A leucine juts from a loop just ahead of two closely spaced cysteines in our target, a glutaredoxin family protein from Marinagarivorans. Around it lie strands and helices bearing both greasy and charged side chains. Our binder is an antibody Fv.

Target sequence: MIHQWRLYGTLGCHLCKQAQAIIENLRQSFDIQLELFDIACDAQTVAKFGERIPVLENKSNQQMLDWPFDLERLSDWLDPPQVPENKNNVEI

Starting heavy and light chains: VH: EVQLVESGGGLVQPGGSLRLSCAASGFSSSWPAITWVRQAPGKGLEWIGYIYLGTGLTYYASWAKSRSTISRDTSKNTVYLQMGSLRAEDMAVYYCARAGDWNVSDMDAWGQGTTVTVSS VL: AIRMTQSPSSFSASTGDRVTITCQASESDEYDLSWYQQKPGKAPKLLIYYANNLYSGVPSRFSGSGSGTDFTLTISSLQPEDFATYYCAQLSDDDDPELVFGGGTKVEIK

Predicted complex (target, then binder):
């Protein structure tokens, strides 16, 4: 399974480098395709994320994860979500 | 494919100025950051500064801040380097290069360079 | 500001030799280091990014290693086209970031 993620950040962001290092460690065990997105390339993206970076996006479901996060928290993202299933399928 | 073409080099006198252009093309999605790097004859590579084409944000090497300006014209996909108060040590080949993310050390496309000669 | 000490500054080697070039940063910056090859009269070419990732189209005889402050470029079996000057580069992690190149290592024919 290939996980498609995007990490929002910019030049000179210490926390962005820490976030990237955590994800690169995960890539030793998981097939993660990571896109680095430099928010400084676009003014509207700076406005949206400039005080939030680093921000990680799971491109398959649009979930966002704001800093701080660590290896344990990202590992939870790699597990399939447990969907509480429901119930009743009635047959006649 | 990304293509970068520098122009505007030539002969200048000490105390004069230069204005170099970097025409950029072939971007697939986002506007890149463009870096200026120079190399004096027989010497190593020296970073000058950095501009984001999309926002115009700039960063400069500390030696370059007082006499250099990097600017852009987004309608032409062109970046400019202006430098004043030129000295003999500014004689160099000037390159522009693409860096596409915040781990800037990965400049994966370079122009051919334009030569600036400083003489009296 | 960060300083990059690259060694050796030059050396002579023969085709087939294993070549090792080192780069030492004055400050730790994790994995954010690149290696470039430059031949006379040509622009530099990216070889290695993020310390150990081989750039597309670069021969597998090139490899990068290291983290923190100490980084190494290795050419496992030197070829005639590898006689060139090699540079490392790293971004300083200051409020006003600067890209810094090492002084270069010239690999010459023995």
């Amino acid at each position: 399974m290939i996980h498609q993620w995007r990490l929002y950040g910019t030049l000179g962001c210490h926390l962005c480098k820490q976030a990237q290092a955590i994800i690169e460690n995960l890539r030793q065990s998981f097939d993660i395709q990571l896109e680095l997105f430099d928010i400084a390339c676009d003014a509207q993206t700076v406005a949206k994320f400039g005080e939030r970076i680093p921000v990680l996006e799971n491109k398959s479901n649009q979930q966002m994860l704001d800093w701080p996060f660590d290896l344990e928290r990202l590992s939870d993202w790699l597990d399939p979500p447990q969907v509480p299933e429901n119930k009743n399928n009635v047959e006649i | 494919e990304v293509q970068l073409v520098e122009s505007g080099g030539g002969l200048v006198q000490p105390g004069g100025s230069l204005r170099l252009s970097c025409a950029a093309s072939g971007f697939s999605s986002s506007w890149p950051a463009i870096t200026w790097v120079r190399q004096a004859p027989g010497k190593g590579l020296e970073w000058i500064g950095y501009i984001y084409l999309g926002t115009g944000l700039t960063y400069y090497a500390s030696w370059a801040k007082s006499r250099s300006t990097i600017s852009r014209d987004t309608s032409k996909n062109t970046v400019y380097l202006q430098m004043g108060s030129l000295r003999a040590e500014d004689m160099a080949v000037y390159y522009c290069a693409r860096a596409g993310d915040w781990n800037v050390s990965d400049m994966d496309a370079w122009g051919q360079g334009t030569t600036v000669t400083v003489s009296s | 500001a960060i300083r990059m000490t690259q060694s050796p500054s030059s050396f002579s080697a023969s085709t087939g030799d294993r070549v090792t070039i080192t780069c030492q940063a004055s400050e730790s910056d994790e994995y954010d280091l690149s290696w470039y090859q430059q031949k006379p009269g040509k622009a530099p070419k990216l070889l290695i990014y993020y310390a150990n990732n081989l750039y597309s189209g670069v021969p597998s005889r090139f490899s990068g290693s290291g983290s923190g402050t100490d980084f190494t470029l290795t050419i496992s079996s030197l070829q005639p086209e590898d006689f060139a000057t090699y540079y490392c580069a790293q971004l300083s992690d200051d409020d006003d970031p600067e890209l810094v190149f090492g002084g270069g290592t010239k690999v010459e024919i023995k």

Every structure and binding outcome here is a computed prediction, and none comes from an experiment. Numbering runs sequentially along each chain, without an antibody scheme. Binder residues are marked heavy or light, and unmarked residues are the target's.

At the start, heavy Tyr50, Tyr59 and Val104 and light Leu91 and Pro97 surround that leucine, Leu11. Heavy Trp102 covers a patch spanning Leu7 to Thr10, Cys16, and Leu36 to Asp38.

The first mutant combines heavy S29N with light D29W/D95G, and its predicted effect on binding is favorable. In CDR-L1, light Trp29 trades a salt bridge with Lys17 for packing, plausibly against the lysine's hydrocarbon stem. Neighboring light Glu30 and Tyr31 gain contact with Ala21 and Glu24. Light Gly95 only grazes Gly12, and heavy Asn29 makes no steady contact. All three changes carry forward, with the credit undivided.

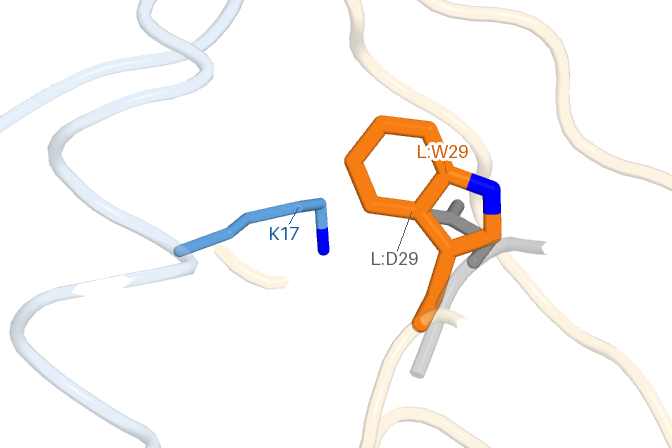
Light D29W beside Lys17, with the old side chain gray, the new one orange and target residues blue. Dashes in these pictures mark polar contacts in a single prediction; the description keeps to bonds found in a majority of the models.

In this binder, heavy A99K/D101M/N103F with light N52D is predicted to boost binding. The pose shifts. In CDR-H3, heavy Phe103 takes over most of the patch from heavy Trp102, where the asparagine had only brushed Lys17 and Gln20. Heavy Met101 leaves Leu36 for Phe37 and Cys41. Backbone hydrogen bonds join heavy 103 to Leu36 and heavy 101 to Asp38, pairing the loop with a target strand.

Heavy Lys99 adds packing on Leu11 and a salt bridge to Asp38. Light Asp52 makes no steady contact, but light Tyr50 gains hydrogen bonds to Gln20 and Glu24. This becomes the best design so far.

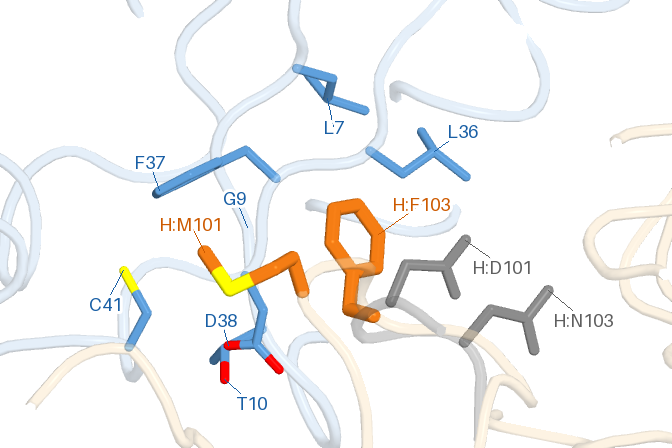
Heavy N103F and D101M with Leu7, Gly9, Thr10, Leu36, Phe37, Asp38 and Cys41.

I'd call heavy Y52W/Y59F a clear loser for predicted binding, far behind the best design so far. Both CDR-H2 changes remove a hydroxyl. Heavy Trp52 still packs on Asp38 but loses the hydrogen bonds to it and Thr10, while heavy Phe59 loses one to the Leu11 backbone. The heavy Lys99 salt bridge also goes. Aromatic bulk alone seems a poor substitute.

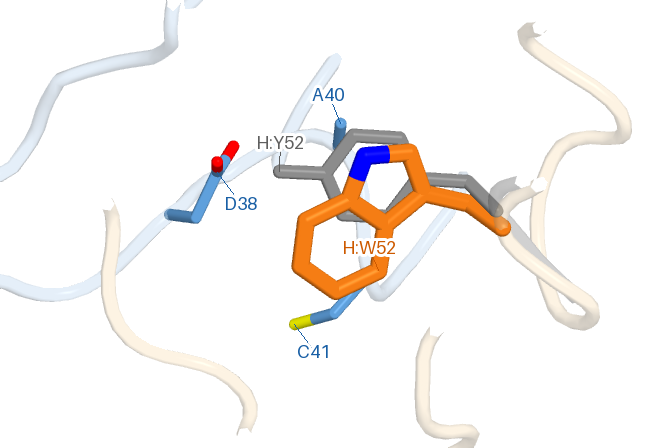
Heavy Y52W near Asp38, Ala40 and Cys41, with the old binder laid onto the new pose.

Heavy F103L with light Y31R/Y50N is predicted to weaken binding greatly. Heavy Leu103 abandons the patch and scarcely reaches Leu36. Light Asn50 loses the tyrosine's hold on Gln20 and Glu24, and light Arg31, no longer packing on Glu24, puts a positive charge near Arg27. Any of these could hurt.

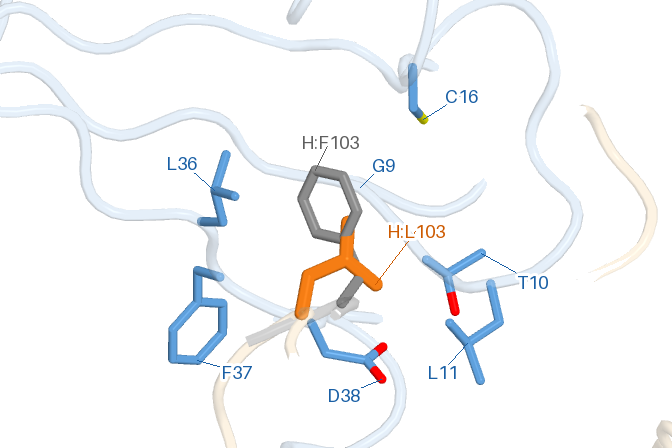
Heavy F103L with Gly9, Thr10, Leu11, Cys16 and Leu36 to Asp38.

In the modelled complex, heavy F103V with light E30V binds less favorably than the best design so far. Heavy Val103 only skims Leu11 and Leu36 and lacks the backbone bond, while light Val30 loses contact with Glu24. A short, branched side chain probably cannot fill the patch.

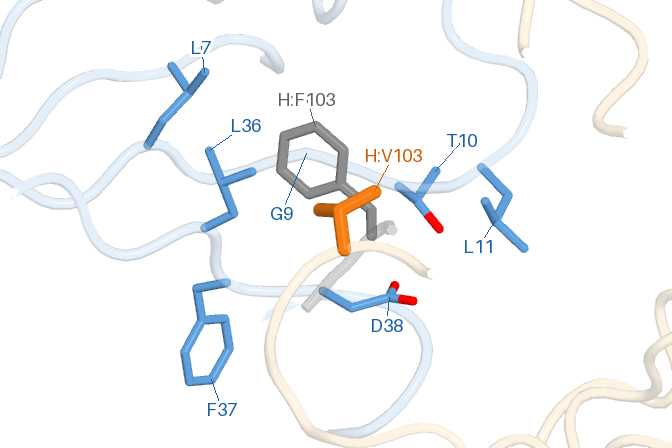
Heavy F103V with Leu7, Gly9 to Leu11 and Leu36 to Asp38.

The predicted effect of heavy N29G/Y52F/Y59F/F103Y is strongly detrimental. The changes remove two hydrogen-bonding hydroxyls, add one at the patch and trim a residue that grazed Asp42. No reliable pose emerges, so contacts cannot explain the result.

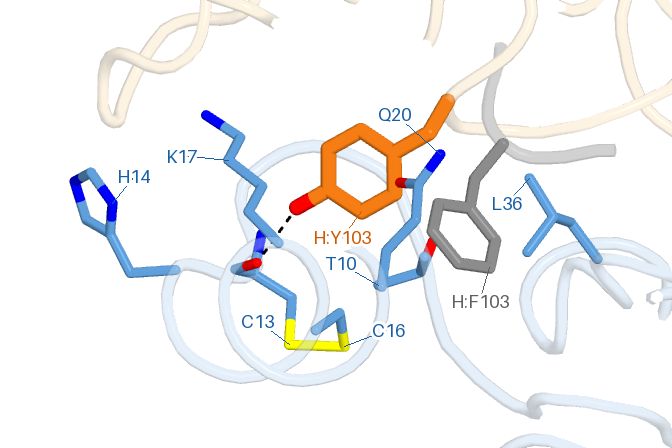
Heavy F103Y with Thr10, Cys13, His14, Cys16, Lys17, Gln20 and Leu36.

Heavy Y59E/K99R/F103Y sharply reduces predicted binding. Heavy Arg99 keeps the lysine's contacts, but heavy Glu59 lets go of Leu11. Heavy Tyr103 loses most of the patch and hydrogen-bonds to Gln20, perhaps because its hydroxyl prefers a polar partner.

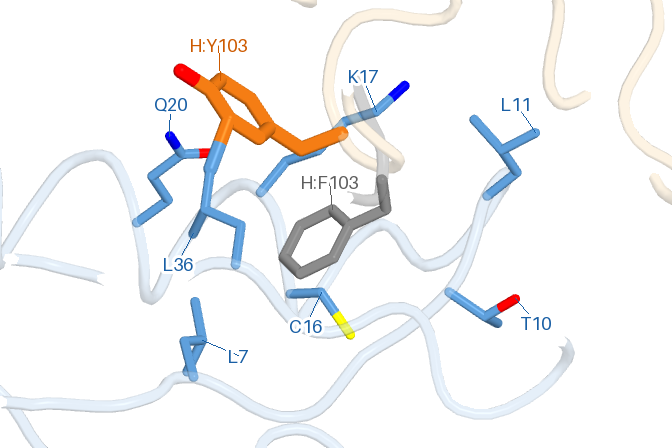
Heavy F103Y with Leu7, Thr10, Leu11, Cys16, Lys17, Gln20 and Leu36.

I'd call heavy G54Y/W102Q a winner for predicted binding. Heavy Tyr54 reaches Ala43 and Val46, nonpolar helix residues with which the glycine had no steady contact. Heavy Gln102 keeps the tryptophan's packing on Glu35 and Leu36 and adds a hydrogen bond to the Leu36 backbone, a natural job for an amide. Heavy Val104 also gains Leu36. Either change may help, and both join the best design so far.

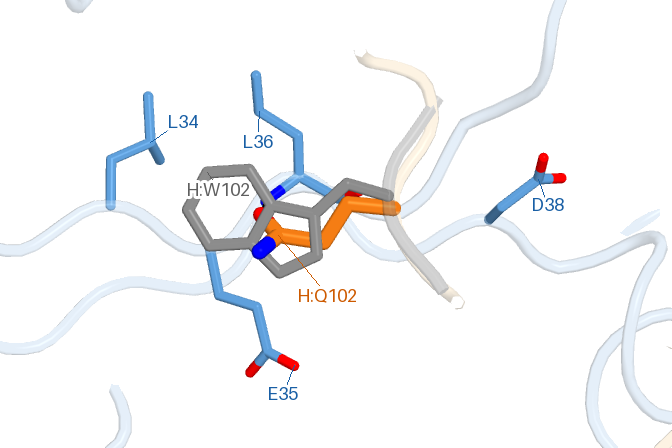
Heavy W102Q with Leu34, Glu35, Leu36 and Asp38.

Heavy W31V/Y50L/Y54E/M101Y is predicted to leave binding about unchanged, so it is not kept. Heavy Tyr101 preserves the backbone bond to Asp38 and the packing on Cys41. Yet heavy Val31 loses a backbone bond to Cys41, heavy Leu50 loosens on Leu11, and heavy Glu54 gives up Val46 and sits near like-charged Asp42. The contacts do not explain why this costs so little.

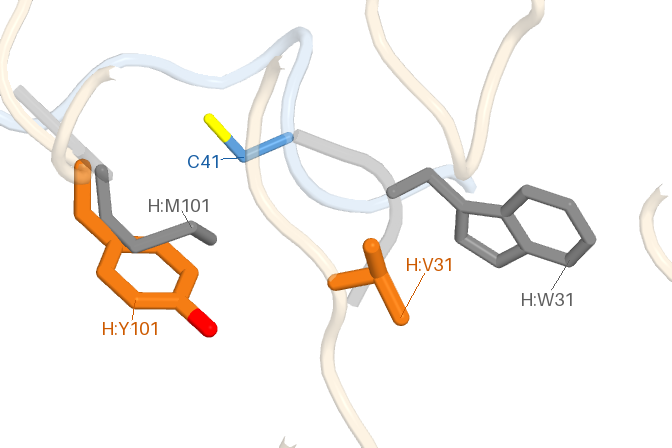
Heavy M101Y and W31V beside Cys41.

In the modelled complex, heavy W31K/K99Y with light Y50Q/D93G binds far less favorably. Heavy Tyr99 still packs on Leu11, but the pose shifts and heavy Lys31 touches Cys41 without the backbone bond. Light Gln50 loses the hydrogen bonds to Gln20 and Glu24, and light Gly93 the one to Gly12. Several anchors go at once.

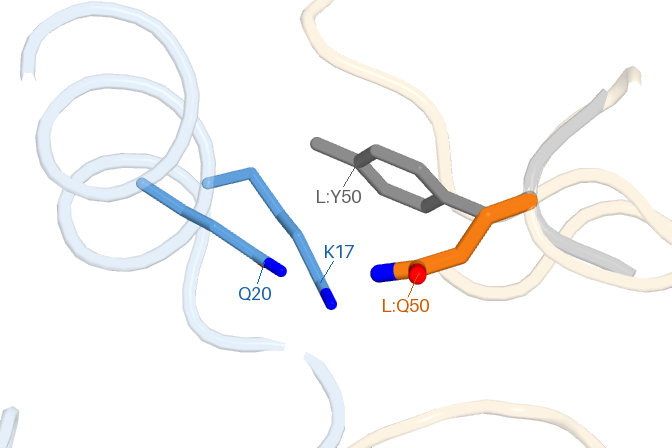
Light Y50Q near Lys17 and Gln20, with the old binder laid onto the new pose.

The predicted effect of heavy S28T/A33V is neutral. In CDR-H1, heavy 28 has no steady contact either way, and heavy Val33 merely brushes Asp38 and Cys41. These small additions apparently bury little, and we leave them behind.

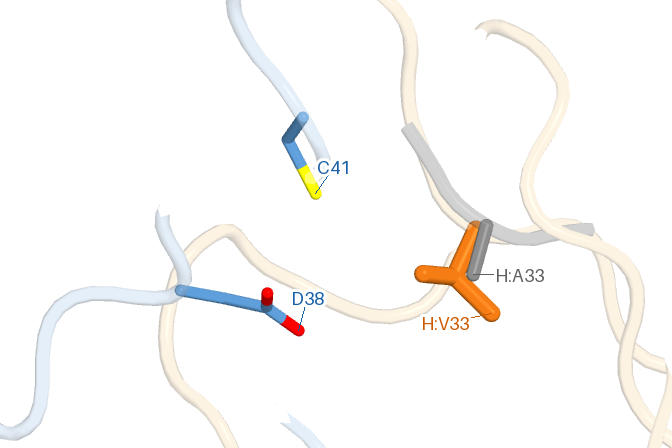
Heavy A33V near Asp38 and Cys41.

Heavy Y54V with light P97K greatly reduces predicted binding. Heavy Val54 no longer reaches Val46. In CDR-L3, light Lys97 packs on Gly12 where the proline held Leu11, and heavy Tyr59 loses Leu11 too. A new salt bridge from light Asp93 to Lys17 does not appear to make up for this.

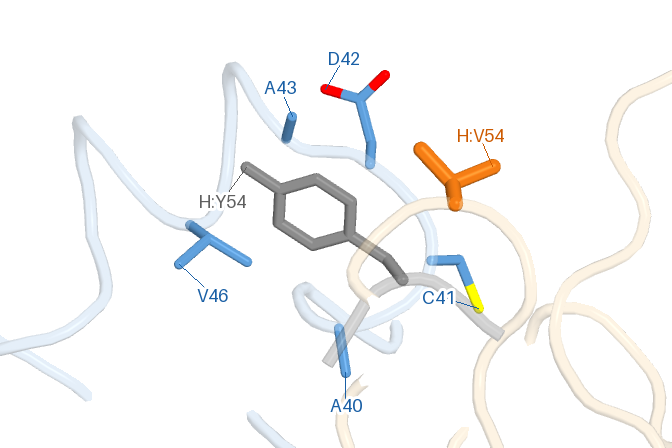
Heavy Y54V with Ala40 to Ala43 and Val46.

I'd call heavy Y50F/F103M neutral for predicted binding, and the best design so far stands. Heavy Phe50 still packs on Leu11, so that hydroxyl looks dispensable. Heavy Met103 keeps the backbone bond and most of the patch, missing Leu7 and Cys16. Its flexible, unbranched chain may fit where leucine and valine do not. Heavy Tyr59 loses its Leu11 contacts here without evident cost.

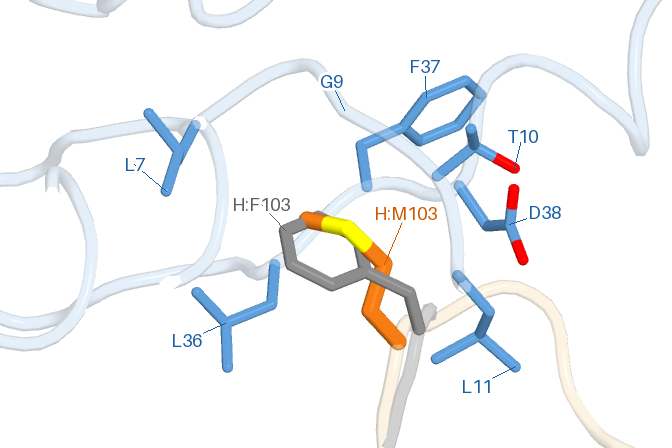
Heavy F103M with Leu7, Gly9 to Leu11 and Leu36 to Asp38.

Heavy F103Y with light Y50W/G95N is predicted to weaken binding greatly. Heavy Tyr103 keeps most of the patch and bonds to Gln20, while light Trp50 loses its Gln20 bond but keeps the one to Glu24. Light Asn95 makes no steady contact. These modest differences do not readily explain so large a drop.

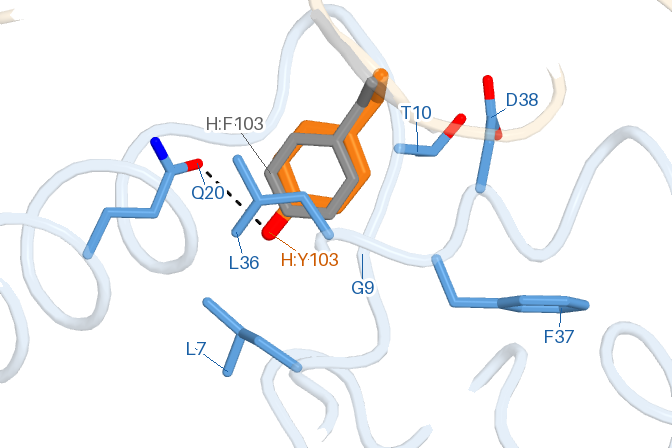
Heavy F103Y with Leu7, Gly9, Thr10, Gln20 and Leu36 to Asp38.

In the modelled complex, heavy Y52F/Y59K/F103Y with light Y31W binds far less favorably. Light Trp31 extends its packing from Glu24 to Gln20 and Ala21, but heavy Phe52 loses both hydrogen bonds and heavy Lys59 leaves Leu11. Heavy Tyr103 holds most of the patch, though with no hydrogen bond for its hydroxyl on the target.

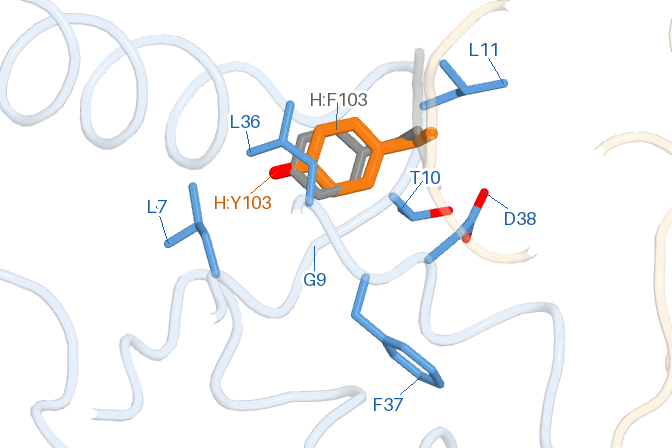
Heavy F103Y with Leu7, Gly9 to Leu11 and Leu36 to Asp38.

The predicted effect of heavy Y54S/Q102P is strongly detrimental. Heavy Ser54 exchanges packing on Ala43 and Val46 for a hydrogen bond to the Cys41 backbone. Heavy Pro102 packs on Leu36 and Asp38 but cannot donate the glutamine's hydrogen bond, and its ring may strain the loop.

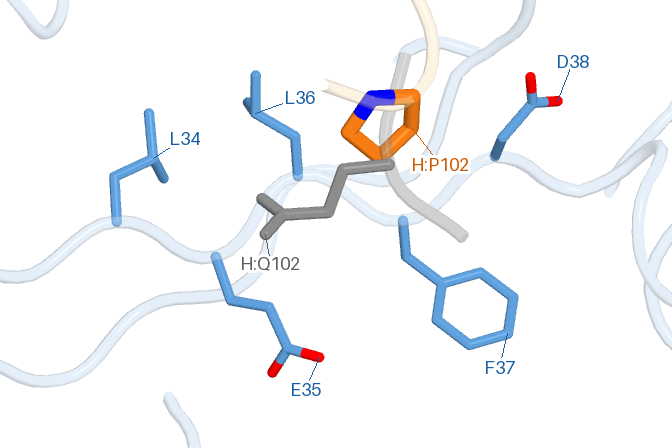
Heavy Q102P with Leu34 to Asp38.

The best design overall is the heavy G54Y/W102Q mutant, which also carries heavy S29N/A99K/D101M/N103F and light D29W/N52D/D95G. It has a confidently modelled interface and is predicted to bind far better than the start.

Final heavy and light chains: VH: EVQLVESGGGLVQPGGSLRLSCAASGFSNSWPAITWVRQAPGKGLEWIGYIYLYTGLTYYASWAKSRSTISRDTSKNTVYLQMGSLRAEDMAVYYCARKGMQFVSDMDAWGQGTTVTVSS VL: AIRMTQSPSSFSASTGDRVTITCQASESWEYDLSWYQQKPGKAPKLLIYYADNLYSGVPSRFSGSGSGTDFTLTISSLQPEDFATYYCAQLSDDGDPELVFGGGTKVEIK

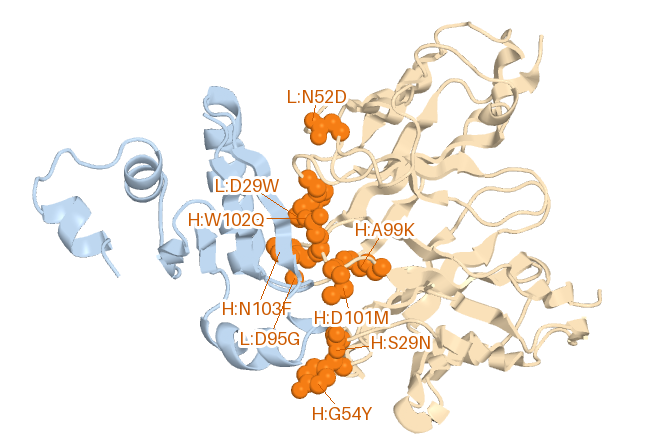
The whole final complex, with the target pale blue, the binder pale orange and side chains that differ from the start as orange spheres.

What does this target want? Since every mutant combines changes, single positions are judged by inference. The predictions favor phenylalanine, or possibly methionine, at heavy 103 to fill the patch beside Leu36, with CDR-H3 backbone bonds to Leu36 and Asp38. They favor tyrosine at heavy 52 for Thr10 and Asp38, and at light 50 for Gln20 and Glu24. Leu11 suits a largely nonpolar surround, including heavy Tyr59, light Pro97 and the stem of heavy Lys99. Heavy Tyr54 paired with heavy Gln102 is also favored, although glutamate at heavy 54 is tolerated in one combination, as is tyrosine at heavy 101.

The predictions argue against leucine, valine or tyrosine at heavy 103, and against replacing heavy Tyr52, heavy Tyr59 or light Tyr50. They also counsel caution with valine or serine at heavy 54, proline at heavy 102, lysine at light 97, and a positive charge facing Arg27.